The target is the regulatory protein RecX from Paraglaciecola.

Target sequence: MTDNESKNIKYSITKYLSMREHSHHELLQKLLAKGYEQALCVERIKQFQEADIQSDLRFAEMIVRSRVAKGVGEQRIRHELNQQHVADELIEQAIAEQEIDWDELVLQVAVKKFGHKPAKDWPEQQKRNRFLQYRGFSHEQIRRLESAF

Starting minibinder sequence: SRRGEEGRTPPERAIRAHSAAIVHRKMVLAALELQKIKLAISDPAEARRAKERVVARLARRIEAVEDKYGQPDDFREMQAEKIRELRKLYDLD

All structures and effects on binding described here come from computation, not from measurement.

With H24I+L32S, predicted binding stays about where it is in the starting design. The binder's His24, on helix 1, hydrogen-bonds to target Glu21 and Arg58 and rests against Ile53 and Arg58. Isoleucine keeps only the packing with Arg58. Further along the helix, Leu32 lies against target Thr14, whereas serine only grazes Thr14 and Ser18. New contacts elsewhere, including a hydrogen bond from binder Gln35 to the backbone of target Tyr11, may offset these losses. The starting design remains the current lead.

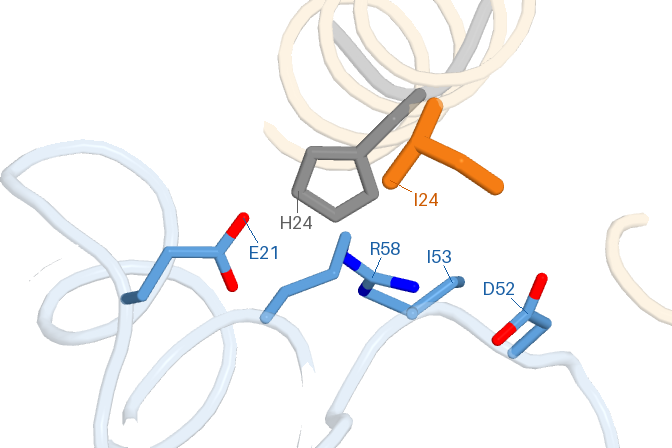
H24I, with the old side chain in gray, the new one in orange, and target Glu21, Asp52, Ile53 and Arg58 in blue. Throughout, dashed lines are the polar contacts of just the one model drawn; the text follows the consensus of the predictions, so the two can differ.

Following K82R+L89S, predicted affinity decreases relative to the current lead. Both replacements are on helix 3, where Lys82 forms a salt bridge with target Asp52 and Leu89 sits against target Gln47 and Phe48. The mutant cannot be placed reliably on the target, so its contacts are unknown. Arginine preserves the charge while serine gives up a hydrophobic side chain, which makes position 89 the likelier cause.

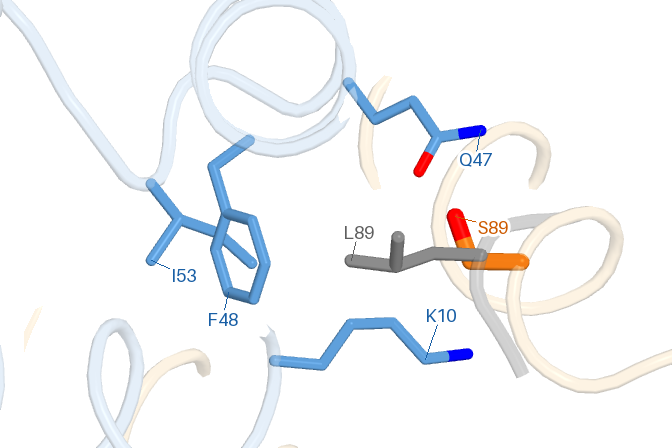
L89S, with the mutant laid onto the earlier design's pose, beside target Lys10, Gln47, Phe48 and Ile53.

L32Y+Q35S is predicted to bind far more tightly than the current lead. On helix 1, Leu32 touches only target Thr14, but tyrosine spreads across Tyr11, Thr14 and Lys15. Ser35 keeps the contact that glutamine makes with target Tyr11, and binder Lys36 now reaches that residue too. A few helix 3 contacts disappear, among them the hydrogen bond from binder Tyr90 to target Thr14. A smaller residue at 35 may let the helix settle around the target's aromatic ring, although the two effects are not separated here. Both replacements are carried forward.

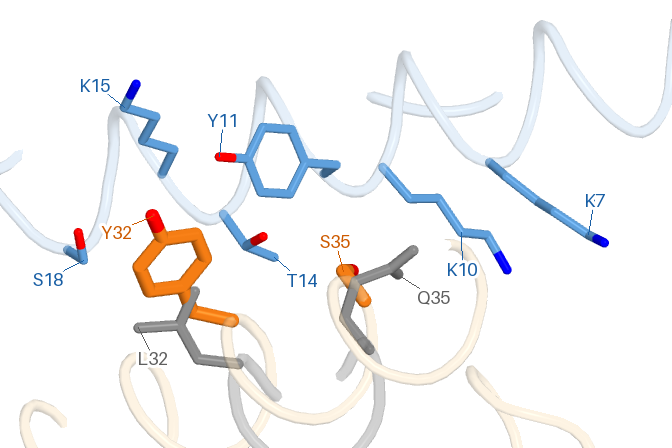
L32Y+Q35S among target Lys10, Tyr11, Thr14 and Lys15.

V28L+L29N makes modelled binding much weaker. Val28, on helix 1, fits against target Leu17 and Ser18; the longer leucine keeps Leu17 but trades Ser18 for Ile53. Binder Leu29 only brushes target Ser18, and asparagine makes no lasting contact. The space at 28 may suit a compact side chain, or asparagine, a poor helix former, may unsettle the helix. Neither replacement is kept.

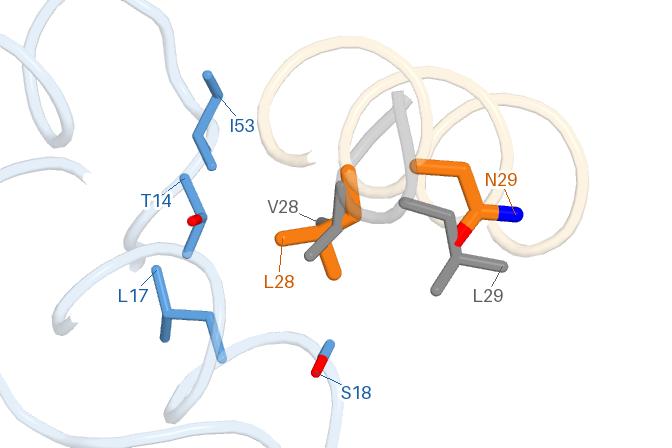
V28L+L29N facing target Thr14, Leu17, Ser18 and Ile53.

The binder is next changed by K38E, and predicted binding is enhanced. Lys38, on helix 1, leans against target Lys7 and holds its positive charge near target Lys10. Glutamate preserves the first contact and forms a salt bridge with that Lys10. Binder Ser35 also gains a hydrogen bond to the backbone of target Lys10, and binder Leu89 reaches target Ala51. Since this is a single replacement, the gain belongs to it, most plausibly because repulsion becomes attraction. This mutant becomes the current lead.

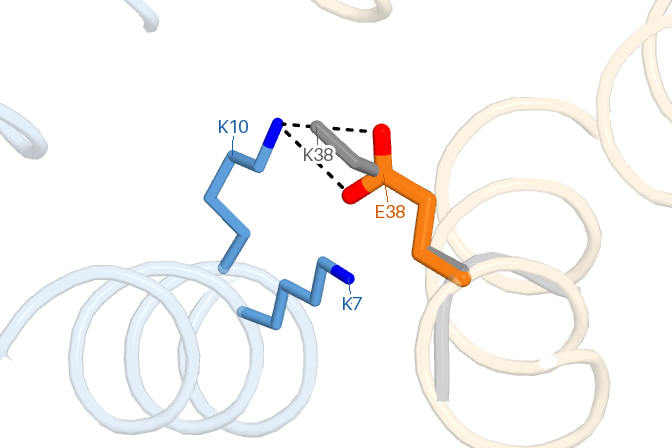
K38E next to target Lys7 and Lys10.

What happens with H24W+M27L is that computed binding stays roughly level. Tryptophan gives up the histidine's hydrogen bonds to target Glu21 and Arg58, but covers both residues along with Ile53 and bonds to the Ile53 backbone. One turn along helix 1, leucine at 27 touches target Ile53 just as methionine does. One set of contacts seems to substitute for another, and the current lead is unchanged.

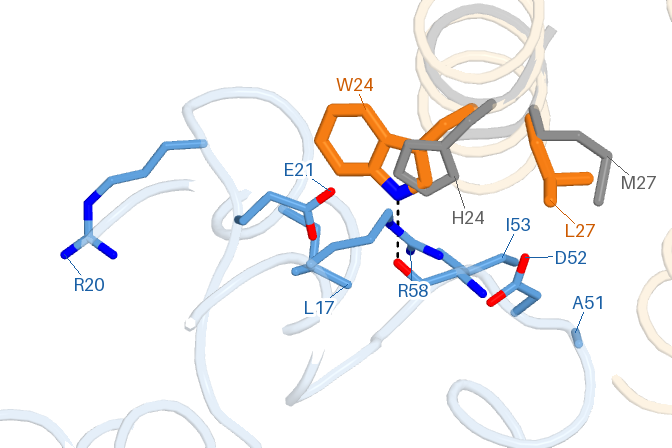
H24W+M27L with nearby target residues, including Glu21, Ile53 and Arg58.

Following L29A+L39I, the expected affinity for the target is essentially maintained. Alanine at 29 loses only a glancing contact with target Ser18. At 39, also on helix 1, isoleucine meets the same target residues as leucine: Lys7, Asn8 and Tyr11. A marginal contact and a swap between similar hydrophobic residues appear to matter little. The replacements are not carried forward.

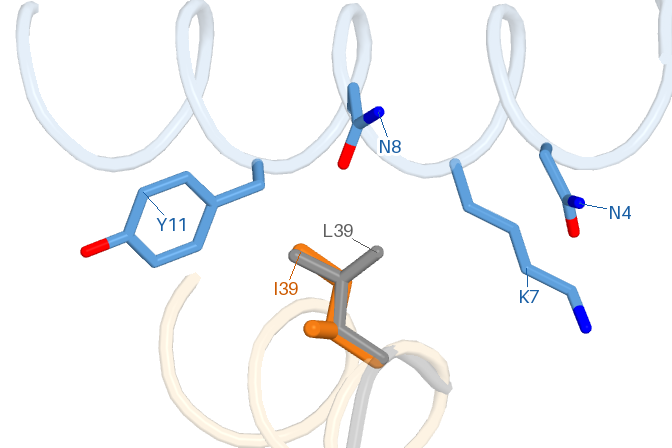
L39I alongside target Asn4, Lys7, Asn8 and Tyr11.

H24N is probably indistinguishable from the current lead in predicted binding. Asparagine stays against target Arg58 but loses the hydrogen bonds to Glu21 and Arg58 and the contact with Ile53. Hydrogen bonds often add little net energy because the same groups can bond to water when the proteins are apart, which may be the case here. The current lead keeps His24.

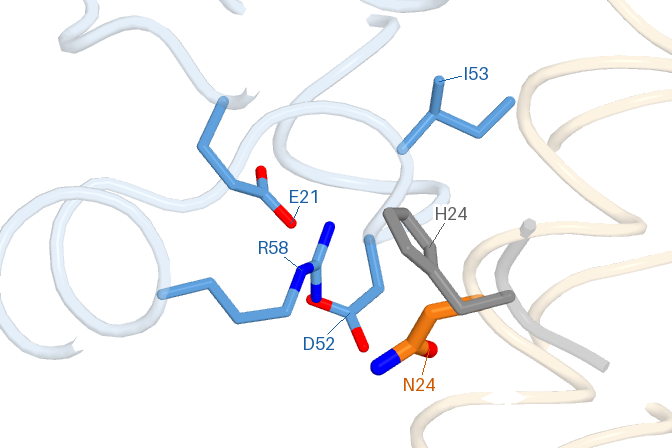
H24N near target Glu21, Asp52, Ile53 and Arg58.

Y32L+L89I makes predicted binding stronger. Leucine, back at 32, now spans the same target residues as tyrosine: Tyr11, Thr14 and Lys15. On helix 3, Ile89 retains the backbone hydrogen bond to target Lys10 and the packing with Gln47 and Phe48, but leaves Ala51. Binder Lys82 and Glu85 gain contact with target Asp52 and Glu50, respectively, while binder Ser35 loses a hydrogen bond to target Thr14. These mixed shifts do not clearly explain the gain or assign it to either replacement. Both enter the current lead.

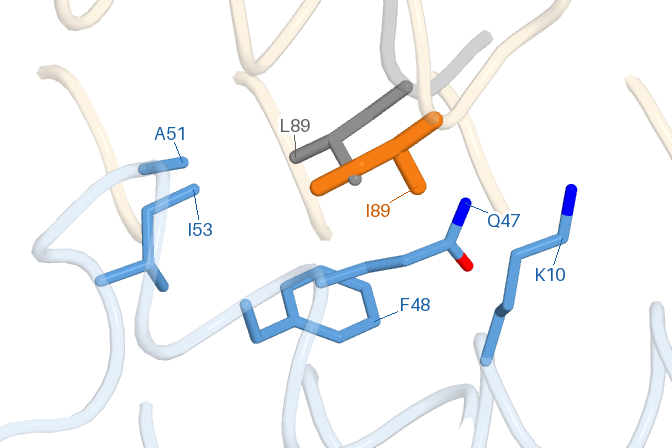
L89I beside target Lys10, Gln47, Phe48 and Ala51.

The binder is changed by E38Y+I89V, and modelled binding is impaired. Tyrosine at 38 lies along target Lys7 and Lys10 but has no charge with which to keep the salt bridge. Valine at 89 has the same partners as isoleucine, though with less hydrophobic surface, and binder Lys82 and Glu85 lose their packing with target Asp52 and Glu50. Either replacement could contribute, and both are dropped.

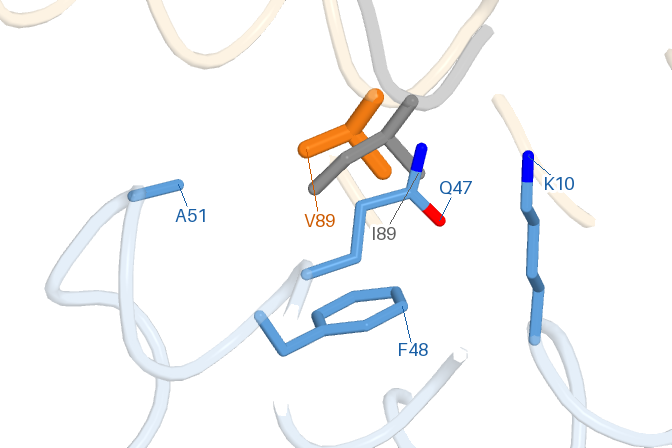
I89V with target Lys10, Gln47, Phe48 and Ala51.

With R25E+S35P, predicted binding goes down sharply. In the current lead, Arg25 and Ser35 on helix 1 hydrogen-bond to the target backbone at Ser18 and Lys10, respectively. Both bonds vanish, binder Val28 leaves target Leu17, and binder Leu32 leaves target Tyr11. Proline lacks the amide hydrogen that a helix needs, so distortion of helix 1 is a reasonable inference, though the charge reversal at 25 may contribute. The current lead stands.

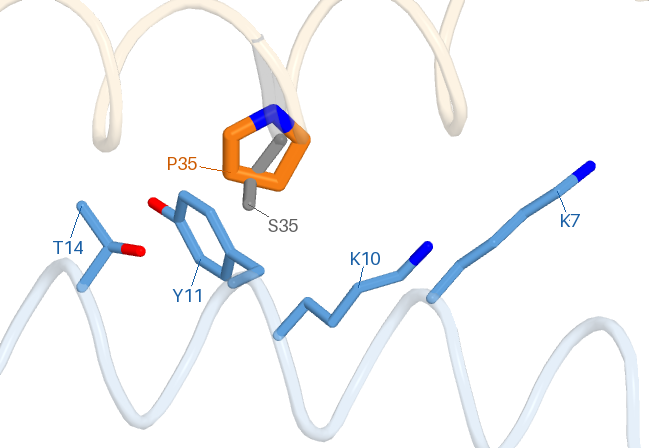
S35P opposite target Lys7, Lys10, Tyr11 and Thr14.

After S35A, computed affinity holds at about the level of the current lead. Alanine still touches target Tyr11 but has no hydroxyl to bond with the backbone of target Lys10. That bond therefore looks dispensable, and being small and compatible with a helix may matter more at this position. Ser35 is retained in the binder.

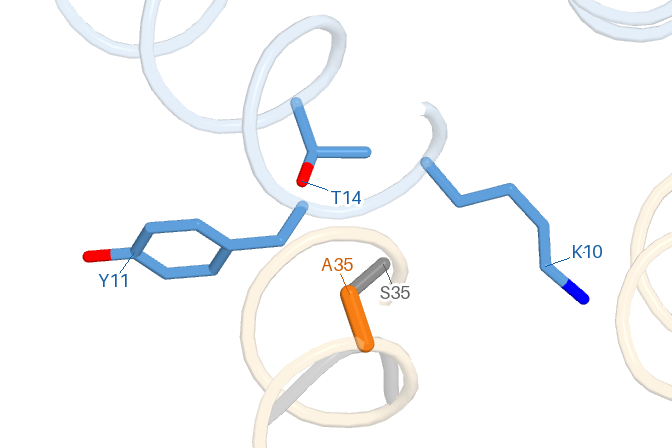
S35A beside target Lys10, Tyr11 and Thr14.

E38W+K82W is expected to bind far more loosely than the current lead. The tryptophans still reach the target, at Lys7 and Lys10 from position 38 and at Asp52 from position 82, but neither can form a salt bridge. Other contacts also go, including that of binder Leu39 with target Lys7. Bulk seems a poor substitute for complementary charge, although the cost cannot be divided between the two sites. The mutant is set aside.

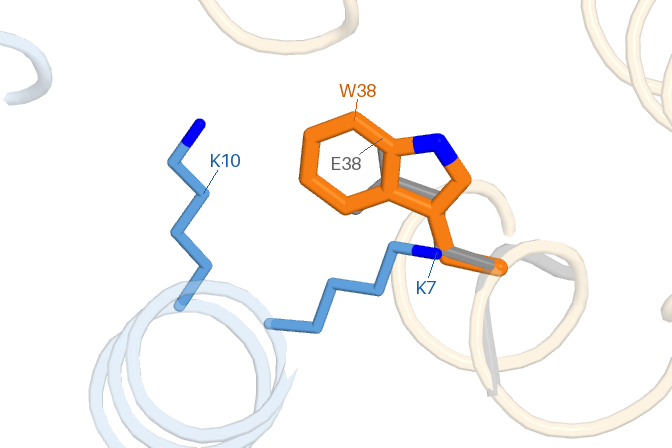
E38W next to target Lys7 and Lys10.

V55I+K82R makes no appreciable difference to predicted binding. Position 55, on helix 2, has no persistent contact with the target as either residue. Arg82 keeps the salt bridge to target Asp52 and adds a hydrogen bond to its backbone, but also brings positive charge near target Arg58, so the effects may cancel. This tolerance supports the idea that L89S is the costly part of K82R+L89S. The current lead does not change.

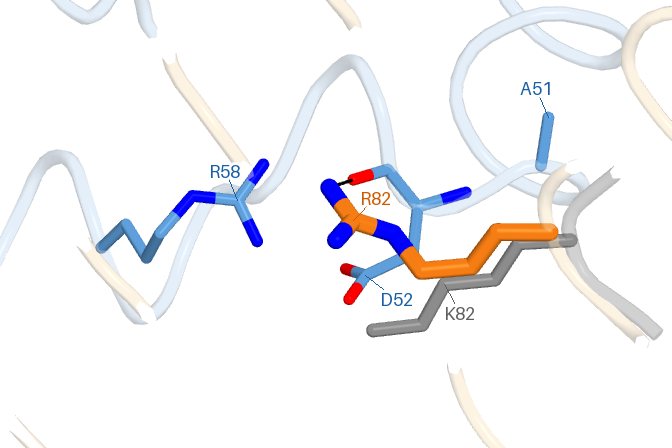
K82R near target Ala51, Asp52 and Arg58.

The binder is changed by R25Q, with no clear net effect on modelled binding. Glutamine loses the arginine's hydrogen bond to the backbone of target Ser18 and finds no stable partner. Losing that bond is thus unlikely to explain R25E+S35P. Suspicion falls more on the proline, though a neutral glutamine does not test a negative charge. The binder keeps Arg25.

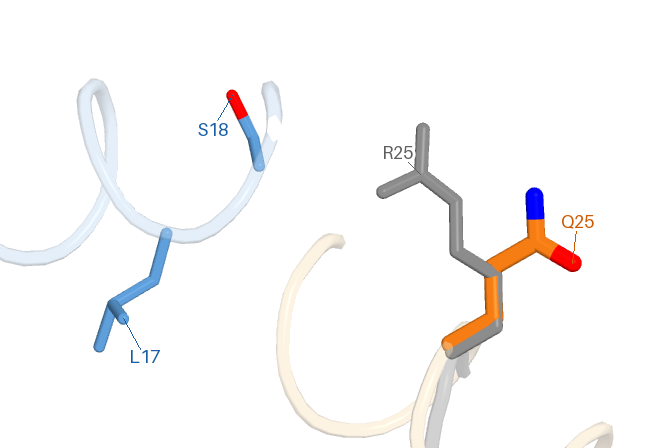
R25Q facing target Leu17 and Ser18.

What happens with L32F+E38K is that predicted binding goes down. Phenylalanine at 32 covers target Tyr11, Thr14 and Lys15, as leucine does. Lysine at 38 replaces the salt bridge to target Lys10 with a pairing of like charges. Because this undoes a replacement that helps on its own, it is the likelier cause, though a cost from phenylalanine is not excluded. Neither is adopted.

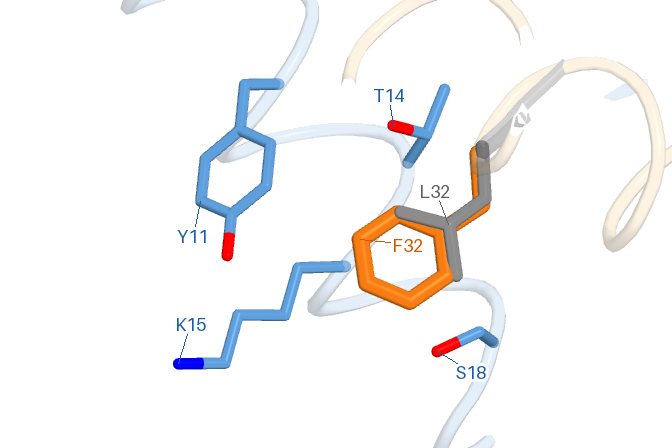
L32F among target Tyr11, Thr14, Lys15 and Ser18.

Following E38K+K82E, predicted affinity decreases greatly relative to the current lead. No dependable bound arrangement emerges, so we can reason only from the old contacts. Binder Glu38 pairs with target Lys10, and binder Lys82 with target Asp52. Exchanging the charges leaves the binder's net charge intact but would set like against like at both sites, which suggests that where a charge sits is what matters. The current lead stays.

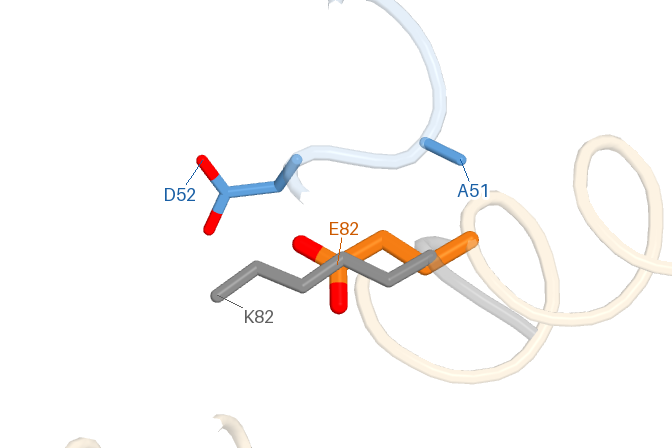
K82E with target Ala51 and Asp52.

E85K is predicted to bind about as tightly as the current lead. Glu85, on helix 3, rests against target Glu50 and Ala51 despite the nearby negative charge. Lysine keeps both contacts, removes the like-charge pairing and hydrogen-bonds to the backbone of target Glu50. The contacts do not explain why this brings no gain, and the replacement is not kept.

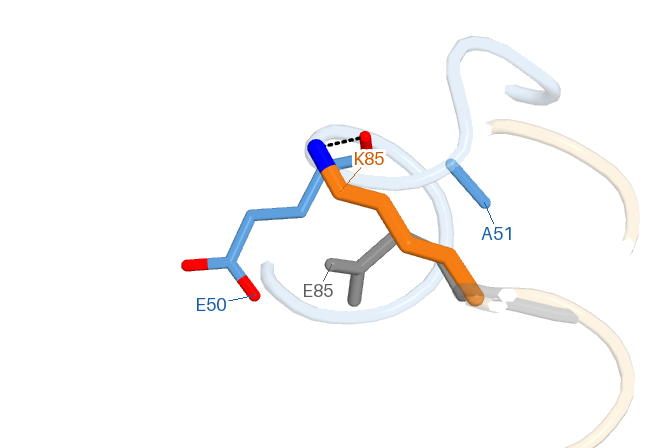
E85K beside target Glu50 and Ala51.

The best design overall is the lead produced by Y32L+L89I. Since position 32 has returned to leucine, it differs from the start by Q35S+K38E+L89I. It is predicted to bind far better than the start, and its interface is modelled with confidence.

Final sequence: SRRGEEGRTPPERAIRAHSAAIVHRKMVLAALELSKIELAISDPAEARRAKERVVARLARRIEAVEDKYGQPDDFREMQAEKIRELRKIYDLD

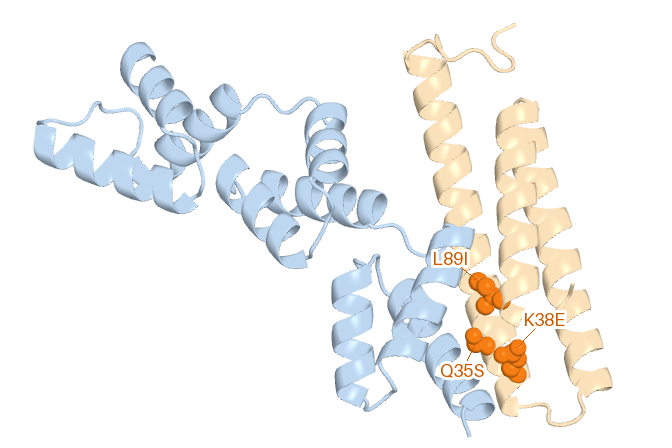
The whole final complex, with the target in pale blue, the binder in pale orange, and the side chains that differ from the start as orange spheres.

For this target, the predictions favor a binder that combines close packing from helices 1 and 3 with well-placed charges. The clearest preference is for a negative residue at binder position 38, opposite target Lys10. A positive residue at 82, lysine or arginine, suits target Asp52, although that evidence comes from paired replacements.

For packing, the predictions favor a compact valine at 28 against target Leu17 and Ser18, leucine at 32 across target Tyr11, Thr14 and Lys15, and a small serine or alanine at 35 beside target Tyr11. Leucine or isoleucine serves at 39, near target Lys7 and Tyr11. Position 89 appears to need a substantial hydrophobic side chain against target Gln47 and Phe48, with isoleucine in the best design. Binder positions 24, 25 and 85 accept some changes in polar contacts with little predicted effect.

The main thing to avoid is a charge at 38 or 82 that matches its target partner. Mutants with aromatic residues in place of those salt bridges, proline at 35, a smaller residue at 89, or leucine at 28 together with asparagine at 29 are also predicted to bind more weakly, though none of these replacements is tested alone.